# Minibinder variants against a YceI-like protein

A loop tyrosine, with several binder side chains gathered around it, marks this site on the lipid/polyisoprenoid-binding YceI-like domain-containing protein from Hymenobacteraceae. A 92-residue minibinder meets the site mainly through its strands. All structures and outcomes here come from prediction, not from measured binding.

Target sequence: MKTLFTLLLLFLLLAARPATDTYQINPTASRVTWTGYAEVGSYAPSGTVQLRQGQFAYDGRTLRAGRFEFDMRTIEQEQVQLAEHLRGPDFFDVARYPTAVFVLREVRAGRASGQLTLRGVTRPVQFPLTLTPLPGGQLRATGTVTLDRTQFGINHNSSSFFQNLGSYAIRNEFTLAFEVVAARR

Starting binder: DSIELYKDLLDKIDPNVEFFYVHKDKDGPDEVYIYFKKGTELTEELMLKVAKKIKKEIGDDSPMTFYFFSPDGTIYSYSDDGDGKFKAPKKK

This is the structural model for those sequences.
Amino acid sequence: MKTLFTLLLLFLLLAARPATDTYQINPTASRVTWTGYAEVGSYAPSGTVQLRQGQFAYDGRTLRAGRFEFDMRTIEQEQVQLAEHLRGPDFFDVARYPTAVFVLREVRAGRASGQLTLRGVTRPVQFPLTLTPLPGGQLRATGTVTLDRTQFGINHNSSSFFQNLGSYAIRNEFTLAFEVVAARR
Amino acid sequence: DSIELYKDLLDKIDPNVEFFYVHKDKDGPDEVYIYFKKGTELTEELMLKVAKKIKKEIGDDSPMTFYFFSPDGTIYSYSDDGDGKFKAPKKK
Repeated sequence: MKTLFTLLLLFLLLAARPATDTYQINPTASRVTWTGYAEVGSYAPSGTVQLRQGQFAYDGRTLRAGRFEFDMRTIEQEQVQLAEHLRGPDFFDVARYPTAVFVLREVRAGRASGQLTLRGVTRPVQFPLTLTPLPGGQLRATGTVTLDRTQFGINHNSSSFFQNLGSYAIRNEFTLAFEVVAARR
Repeated sequence: DSIELYKDLLDKIDPNVEFFYVHKDKDGPDEVYIYFKKGTELTEELMLKVAKKIKKEIGDDSPMTFYFFSPDGTIYSYSDDGDGKFKAPKKK
């Protein structure tokens, strides 16, 4: 009696746990594109930054939790001087802050919520997220995040050629378009 | 789209210009972004002189849109329709 009840209770506890799997990001199959915007006109410089690593919990329907690391030293742009400025101390200061981290807290009604640490400053962020199953049990997560760089203490508004910084060269808002590919670990 | 910086031309434009660059726009007129040194008063005469000088030095008389950035934060715009006539810059 007691042995059967103990085994039944253990089975019920195992059956009651949320069914989640850990997914590992494939950095080389993933893409993150940033876009800045000139204050006026149509100039919208864009480039890339690499996901170094990341993982998340998936319950078969949505993401539960996750941690995503960005290698800020990998910021690139077609104009080398702009990329150098963005990596420099007046912008992202990647020598001091080589890693940005997003911690996912929840996804609810197609919107992700979490905390981004960028340039040593942590802020809440929310953005729409689309999940697409891929062959071989992989997942693709896509979306666009709009950020205000001044909330992270990034108030300079120039490239390396624009060393006398006008606050008007680039808007405070910038976007990240992400395509994250992950596989069950 | 691309940017032309024209670093070697800067000294030939006007002593009040801090820097400028040209956004080569695939879908519209090229856009010229012009930043003036601290203490510069942007007059119509100065802005038009600078716009004409830039077109001359880069050797490009195609239509362009000019954005003039005052050190006080005011932005003026001017659209050149390629007919060689400049209109008064308008405050944006």

Each variant is made from, and compared with, the best design so far, called the template. Residues belong to the binder unless marked as the target's.

1. Leu5 to Ala shortens a loop residue resting on target Phe161, and Gly73 to Ala adds a methyl in strand 5, which grazes target Tyr168. Computationally, this binder compares unfavorably with the template. No reliable pose emerges; lost hydrophobic contact is a possible cause, but either mutation could be responsible.

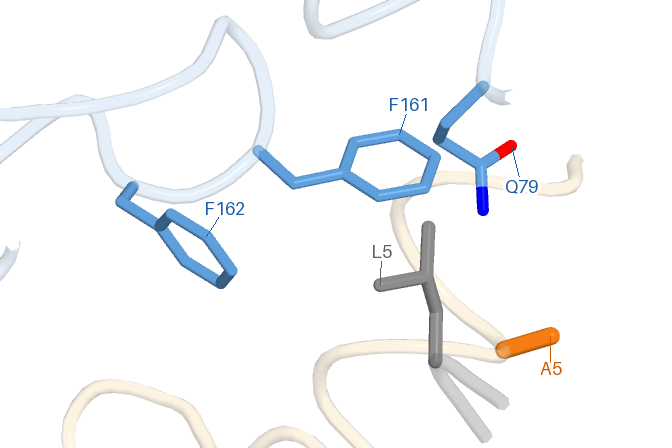
Leu5 to Ala near target Gln79, Phe161 and Phe162, with the old side chain gray, the new one orange and target residues blue. In every panel, a dashed line is a polar contact in that particular model; the discussion ignores those that don't recur across predictions.

2. Tyr35 to Phe alters a strand 3 contact with target Ala169, while Pro89 to Leu replaces a strand 6 residue with no consistent partner. Probably, the pair leaves the binder binding much more tightly, and it becomes the template. Phe35 reaches target Asn164, Leu165 and Ala169, and Leu89 meets target Val40. Both plausibly bury more nonpolar surface, though their contributions cannot be separated.

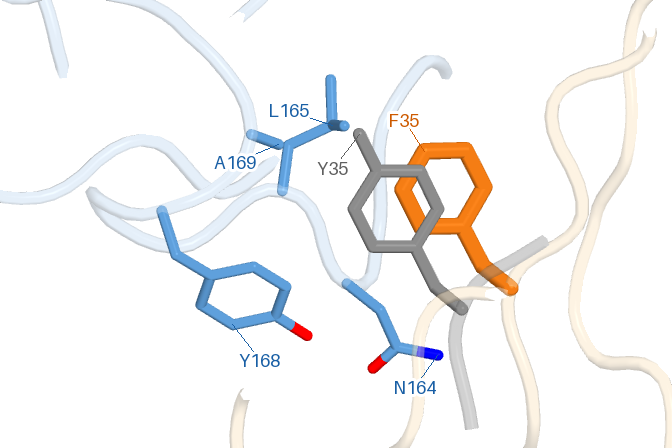
Tyr35 to Phe beside target Asn164, Leu165, Tyr168 and Ala169.

3. Leu5 to Phe comes with Glu31 to Asp. Leu5 lies against target Gln79 and Phe161; Glu31, in strand 3, touches target Gly41 and hydrogen-bonds to target Ser42. The variant is likely to bind far less avidly than the template. Its placement is uncertain. Aspartate may fall short of the serine, or the new ring may fit poorly.

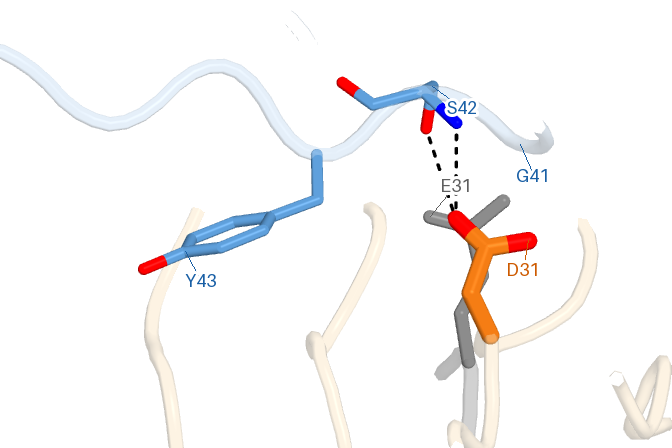
Glu31 to Asp beside target Gly41, Ser42 and Tyr43.

4. Ile3 to Phe changes a strand 1 residue touching target Tyr43, Gln79 and Phe161; Lys7 to Arg changes a helix residue brushing target Gln81. Computed binding is weaker than the template's. Arg7 stays peripheral, while Phe3 loses target Phe161 and a backbone hydrogen bond to target Gln79, suggesting that the ring displaces the strand.

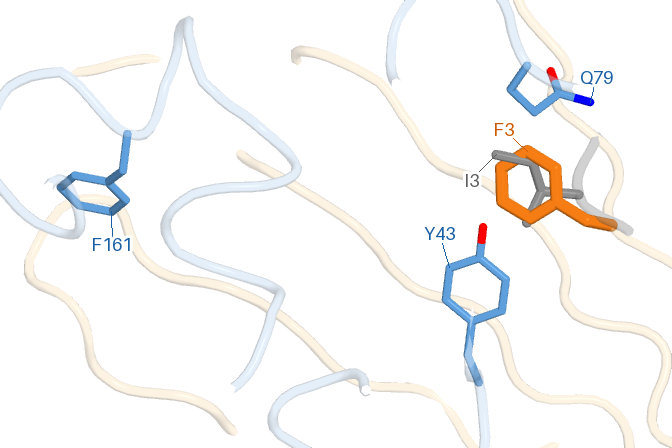
Ile3 to Phe among target Tyr43, Gln79 and Phe161.

5. Ser2 to Glu, in strand 1, and Phe36 to Tyr, in strand 3, replace residues that only skim target Glu78 and Asn164, respectively. Probably, they leave the binder holding far less tightly. No dependable complex is predicted. Repulsion between the glutamates is conceivable, as is a poorly accommodated hydroxyl.

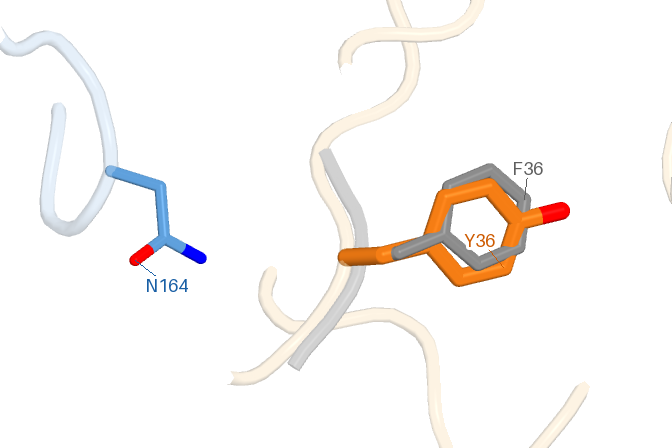
Phe36 to Tyr near target Asn164.

6. Ser2 to Val, at the fringe of target Glu78, accompanies His23 to Ile, where strand 2 leans on target Tyr43. This variant is likely to bind much less avidly than the template. Its pose is unresolved. Losing histidine's flat, polar ring may matter, although neither mutation is isolated.

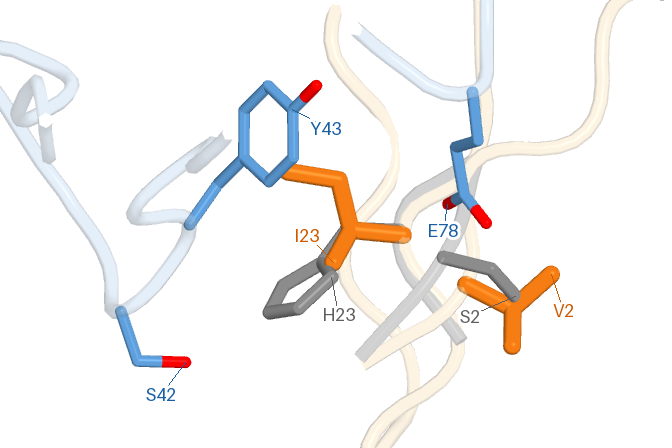
His23 to Ile and Ser2 to Val with target Ser42, Tyr43 and Glu78.

7. Leu5 to Met changes the contact with target Gln79 and Phe161, and Phe35 to Ala removes the ring on target Asn164, Leu165 and Ala169. Computationally, binding compares unfavorably with the template's. Met5 keeps only target Gln79, Ala35 keeps only target Asn164, and Leu89 leaves target Val40. Thinner hydrophobic packing is the likely cost.

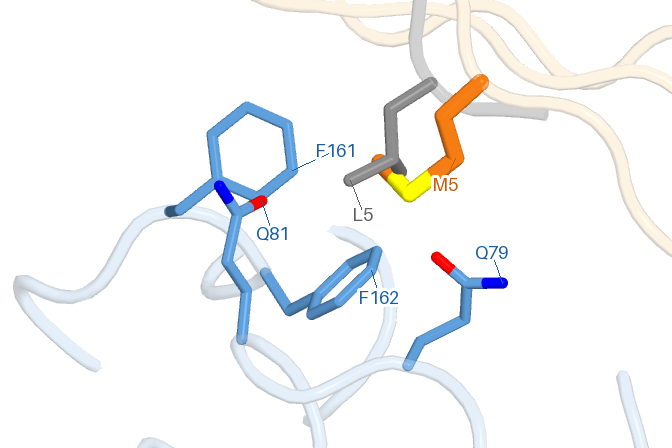
Leu5 to Met near target Gln79, Gln81, Phe161 and Phe162.

8. Asp1 to Met replaces the terminal loop residue, which lightly touches target Ala44 and Glu78. Probably, it leaves the binder binding less tightly. Met1 still grazes target Glu78, while Phe35 loses target Leu165. The local contacts offer no clear explanation.

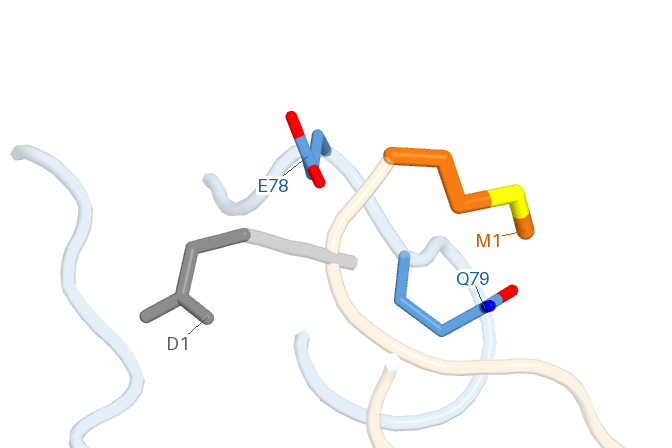
Asp1 to Met near target Glu78 and Gln79.

9. His23 to Phe exchanges the ring lying against target Tyr43. The variant is likely to bind far less avidly than the template. Phe23 contacts target Ser42 and Tyr43, and Asp25 loses its hydrogen bond to that serine. Together with variant 6, this suggests that histidine's shape or polarity suits the spot better than a purely hydrophobic group.

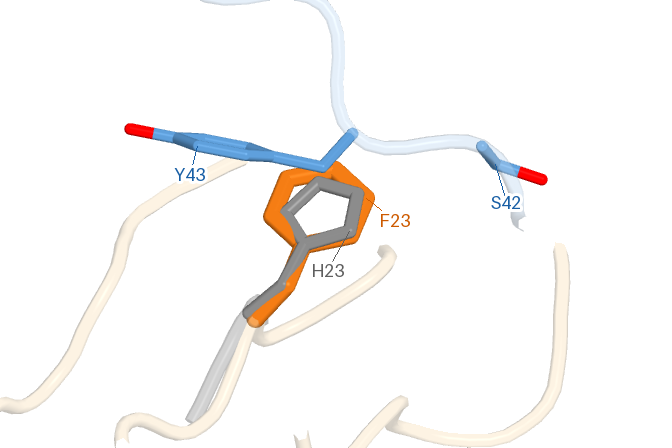
His23 to Phe beside target Ser42 and Tyr43.

10. Tyr21 to Phe alters a strand 2 ring on target Tyr43 and Phe162; Asp25 to Pro replaces the loop residue hydrogen-bonded to target Ser42. Computationally, this binder compares favorably with the template and replaces it. Phe21 retains target Tyr43, Pro25 merely brushes target Ser42, and Tyr33 gains a hydrogen bond to that serine's backbone. Proline may stiffen the loop, or phenylalanine may be easier to bury. The Asp25 bond appears dispensable here.

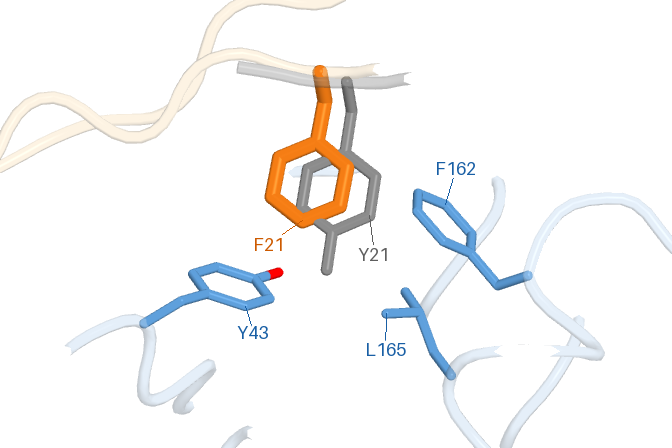
Tyr21 to Phe with target Tyr43, Phe162 and Leu165.

11. Tyr67 to His changes the strand 4 ring covering target Val40 and Gly41. Probably, it leaves the binder binding far less tightly. No trustworthy pose results. A smaller, more polar ring presumably covers the valine and the glycine's exposed backbone less well.

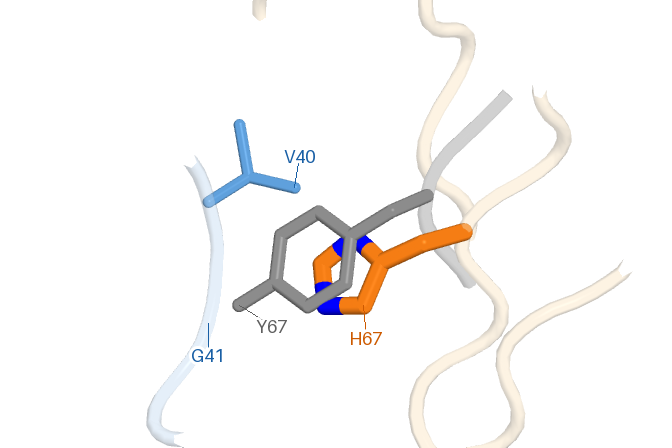
Tyr67 to His beside target Val40 and Gly41.

12. Ser70 to Thr adds a methyl to a strand 4 residue whose backbone hydrogen-bonds to target Tyr168. The variant is likely to bind much less avidly than the template. That bond survives, but Ile75 loses target Tyr168 and Lys90 loses target Glu39. The branched side chain may nudge neighboring strands out of position.

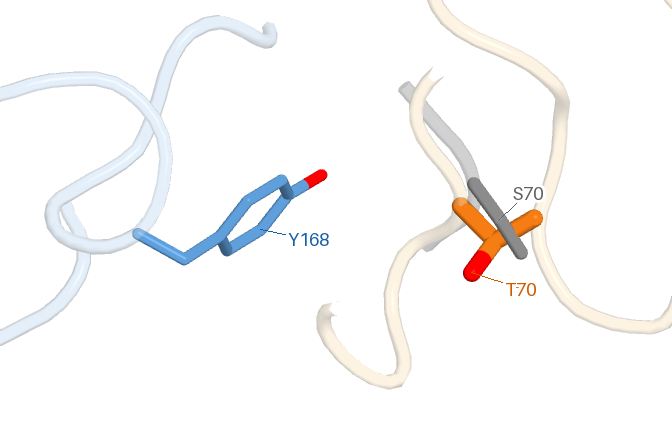
Ser70 to Thr near target Tyr168.

13. Leu89 to Tyr replaces the strand 6 contact with target Val40. Computed binding compares favorably with the template's, and the mutation is kept. Tyr89 lies against target Glu39 and hydrogen-bonds to it, Lys91 gains a salt bridge to the same glutamate, and Tyr33 picks up target Ala38. Giving the carboxylate both a donor and a positive partner likely explains the gain.

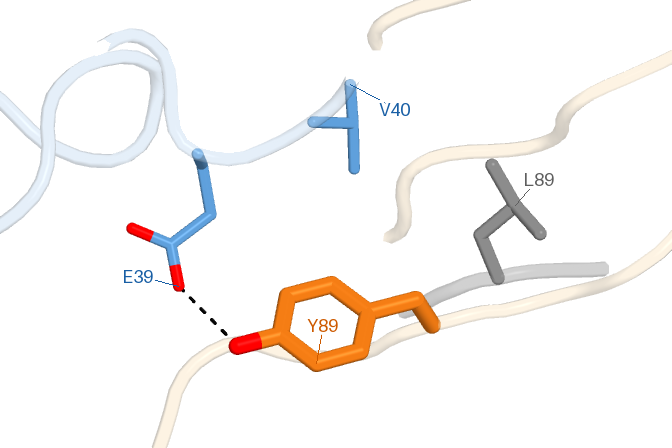
Leu89 to Tyr beside target Glu39 and Val40.

14. Phe69 to Ile replaces a strand 4 ring seated on target Tyr168 and Ala169. Probably, the binder now holds less tightly. Ile69 finds no consistent partner, Ser70 loses its backbone bond, and Ile75 leaves target Glu39 and Tyr168. The ring seems to position this target loop for its neighbors.

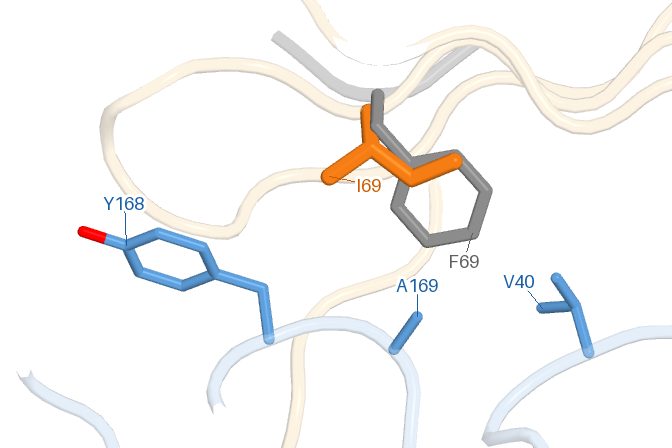
Phe69 to Ile with target Val40, Tyr168 and Ala169.

15. Phe69 to Thr puts a small polar group at the same contact with target Tyr168 and Ala169. The variant is likely to bind far less avidly than the template. Thr69 only skims both, and Ser70 and Ile75 again lose target Tyr168, although Lys91 gains target Ser167. Giving up hydrophobicity as well as the ring may explain the larger drop.

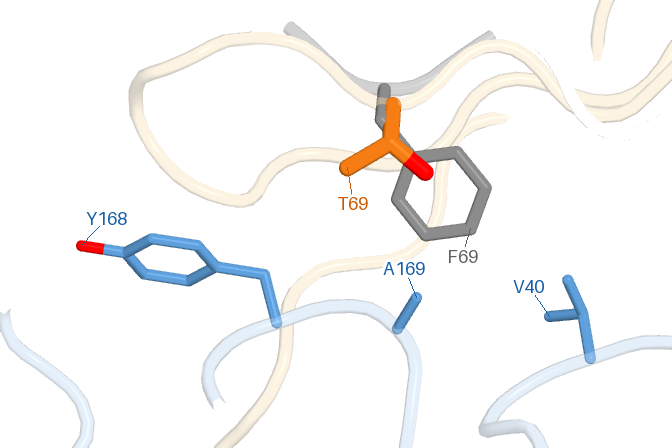
Phe69 to Thr with target Val40, Tyr168 and Ala169.

16. Tyr89 to His changes a hydrogen-bond partner of target Glu39. Computationally, this binder compares unfavorably with the template. His89 settles on target Val40 instead, and Tyr33 loses target Ala38. Histidine is probably too short to reproduce the hydroxyl's bond.

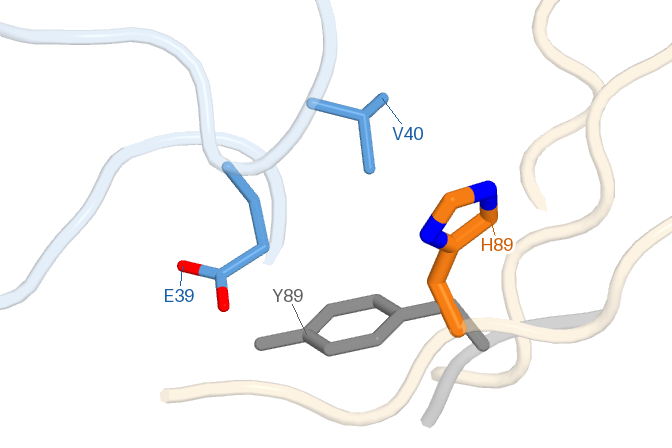
Tyr89 to His beside target Glu39 and Val40.

Variant 13 is the best overall, with predicted binding far better than the starting binder's. It carries Tyr21 to Phe, Asp25 to Pro, Tyr35 to Phe and, by way of leucine, Pro89 to Tyr.

Final binder: DSIELYKDLLDKIDPNVEFFFVHKPKDGPDEVYIFFKKGTELTEELMLKVAKKIKKEIGDDSPMTFYFFSPDGTIYSYSDDGDGKFKAYKKK

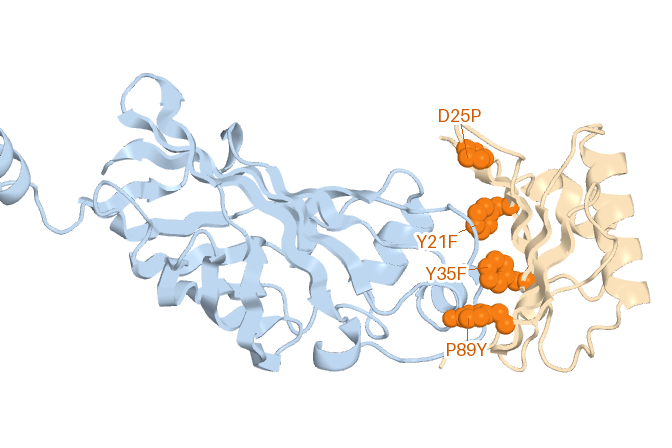
The whole final complex, with the target pale blue, the binder pale orange and side chains that differ from the start as orange spheres.

The predictions favor a binder that lays aromatic and hydrophobic side chains across two target segments. Along target residues 38 to 43, Ile3, Phe21, His23 and Tyr33 surround target Tyr43, while Tyr67 covers target Val40 and Gly41. Polar partners with enough reach complete this patch: Glu31 for target Ser42, and Tyr89 and Lys91 for target Glu39. On the second segment, the models favor Phe35 against target Leu165 and Ala169, and Phe69 against target Tyr168, supported by Ile75 and an unbranched Ser70.

The predictions disfavor smaller side chains at binder positions 67, 69 and 89, hydrophobic replacements for His23 or Asp1, and branching at position 70. Replacing Ile3 or Leu5, or shortening Glu31 or Phe35, also looks unfavorable, though that evidence comes only from paired mutations.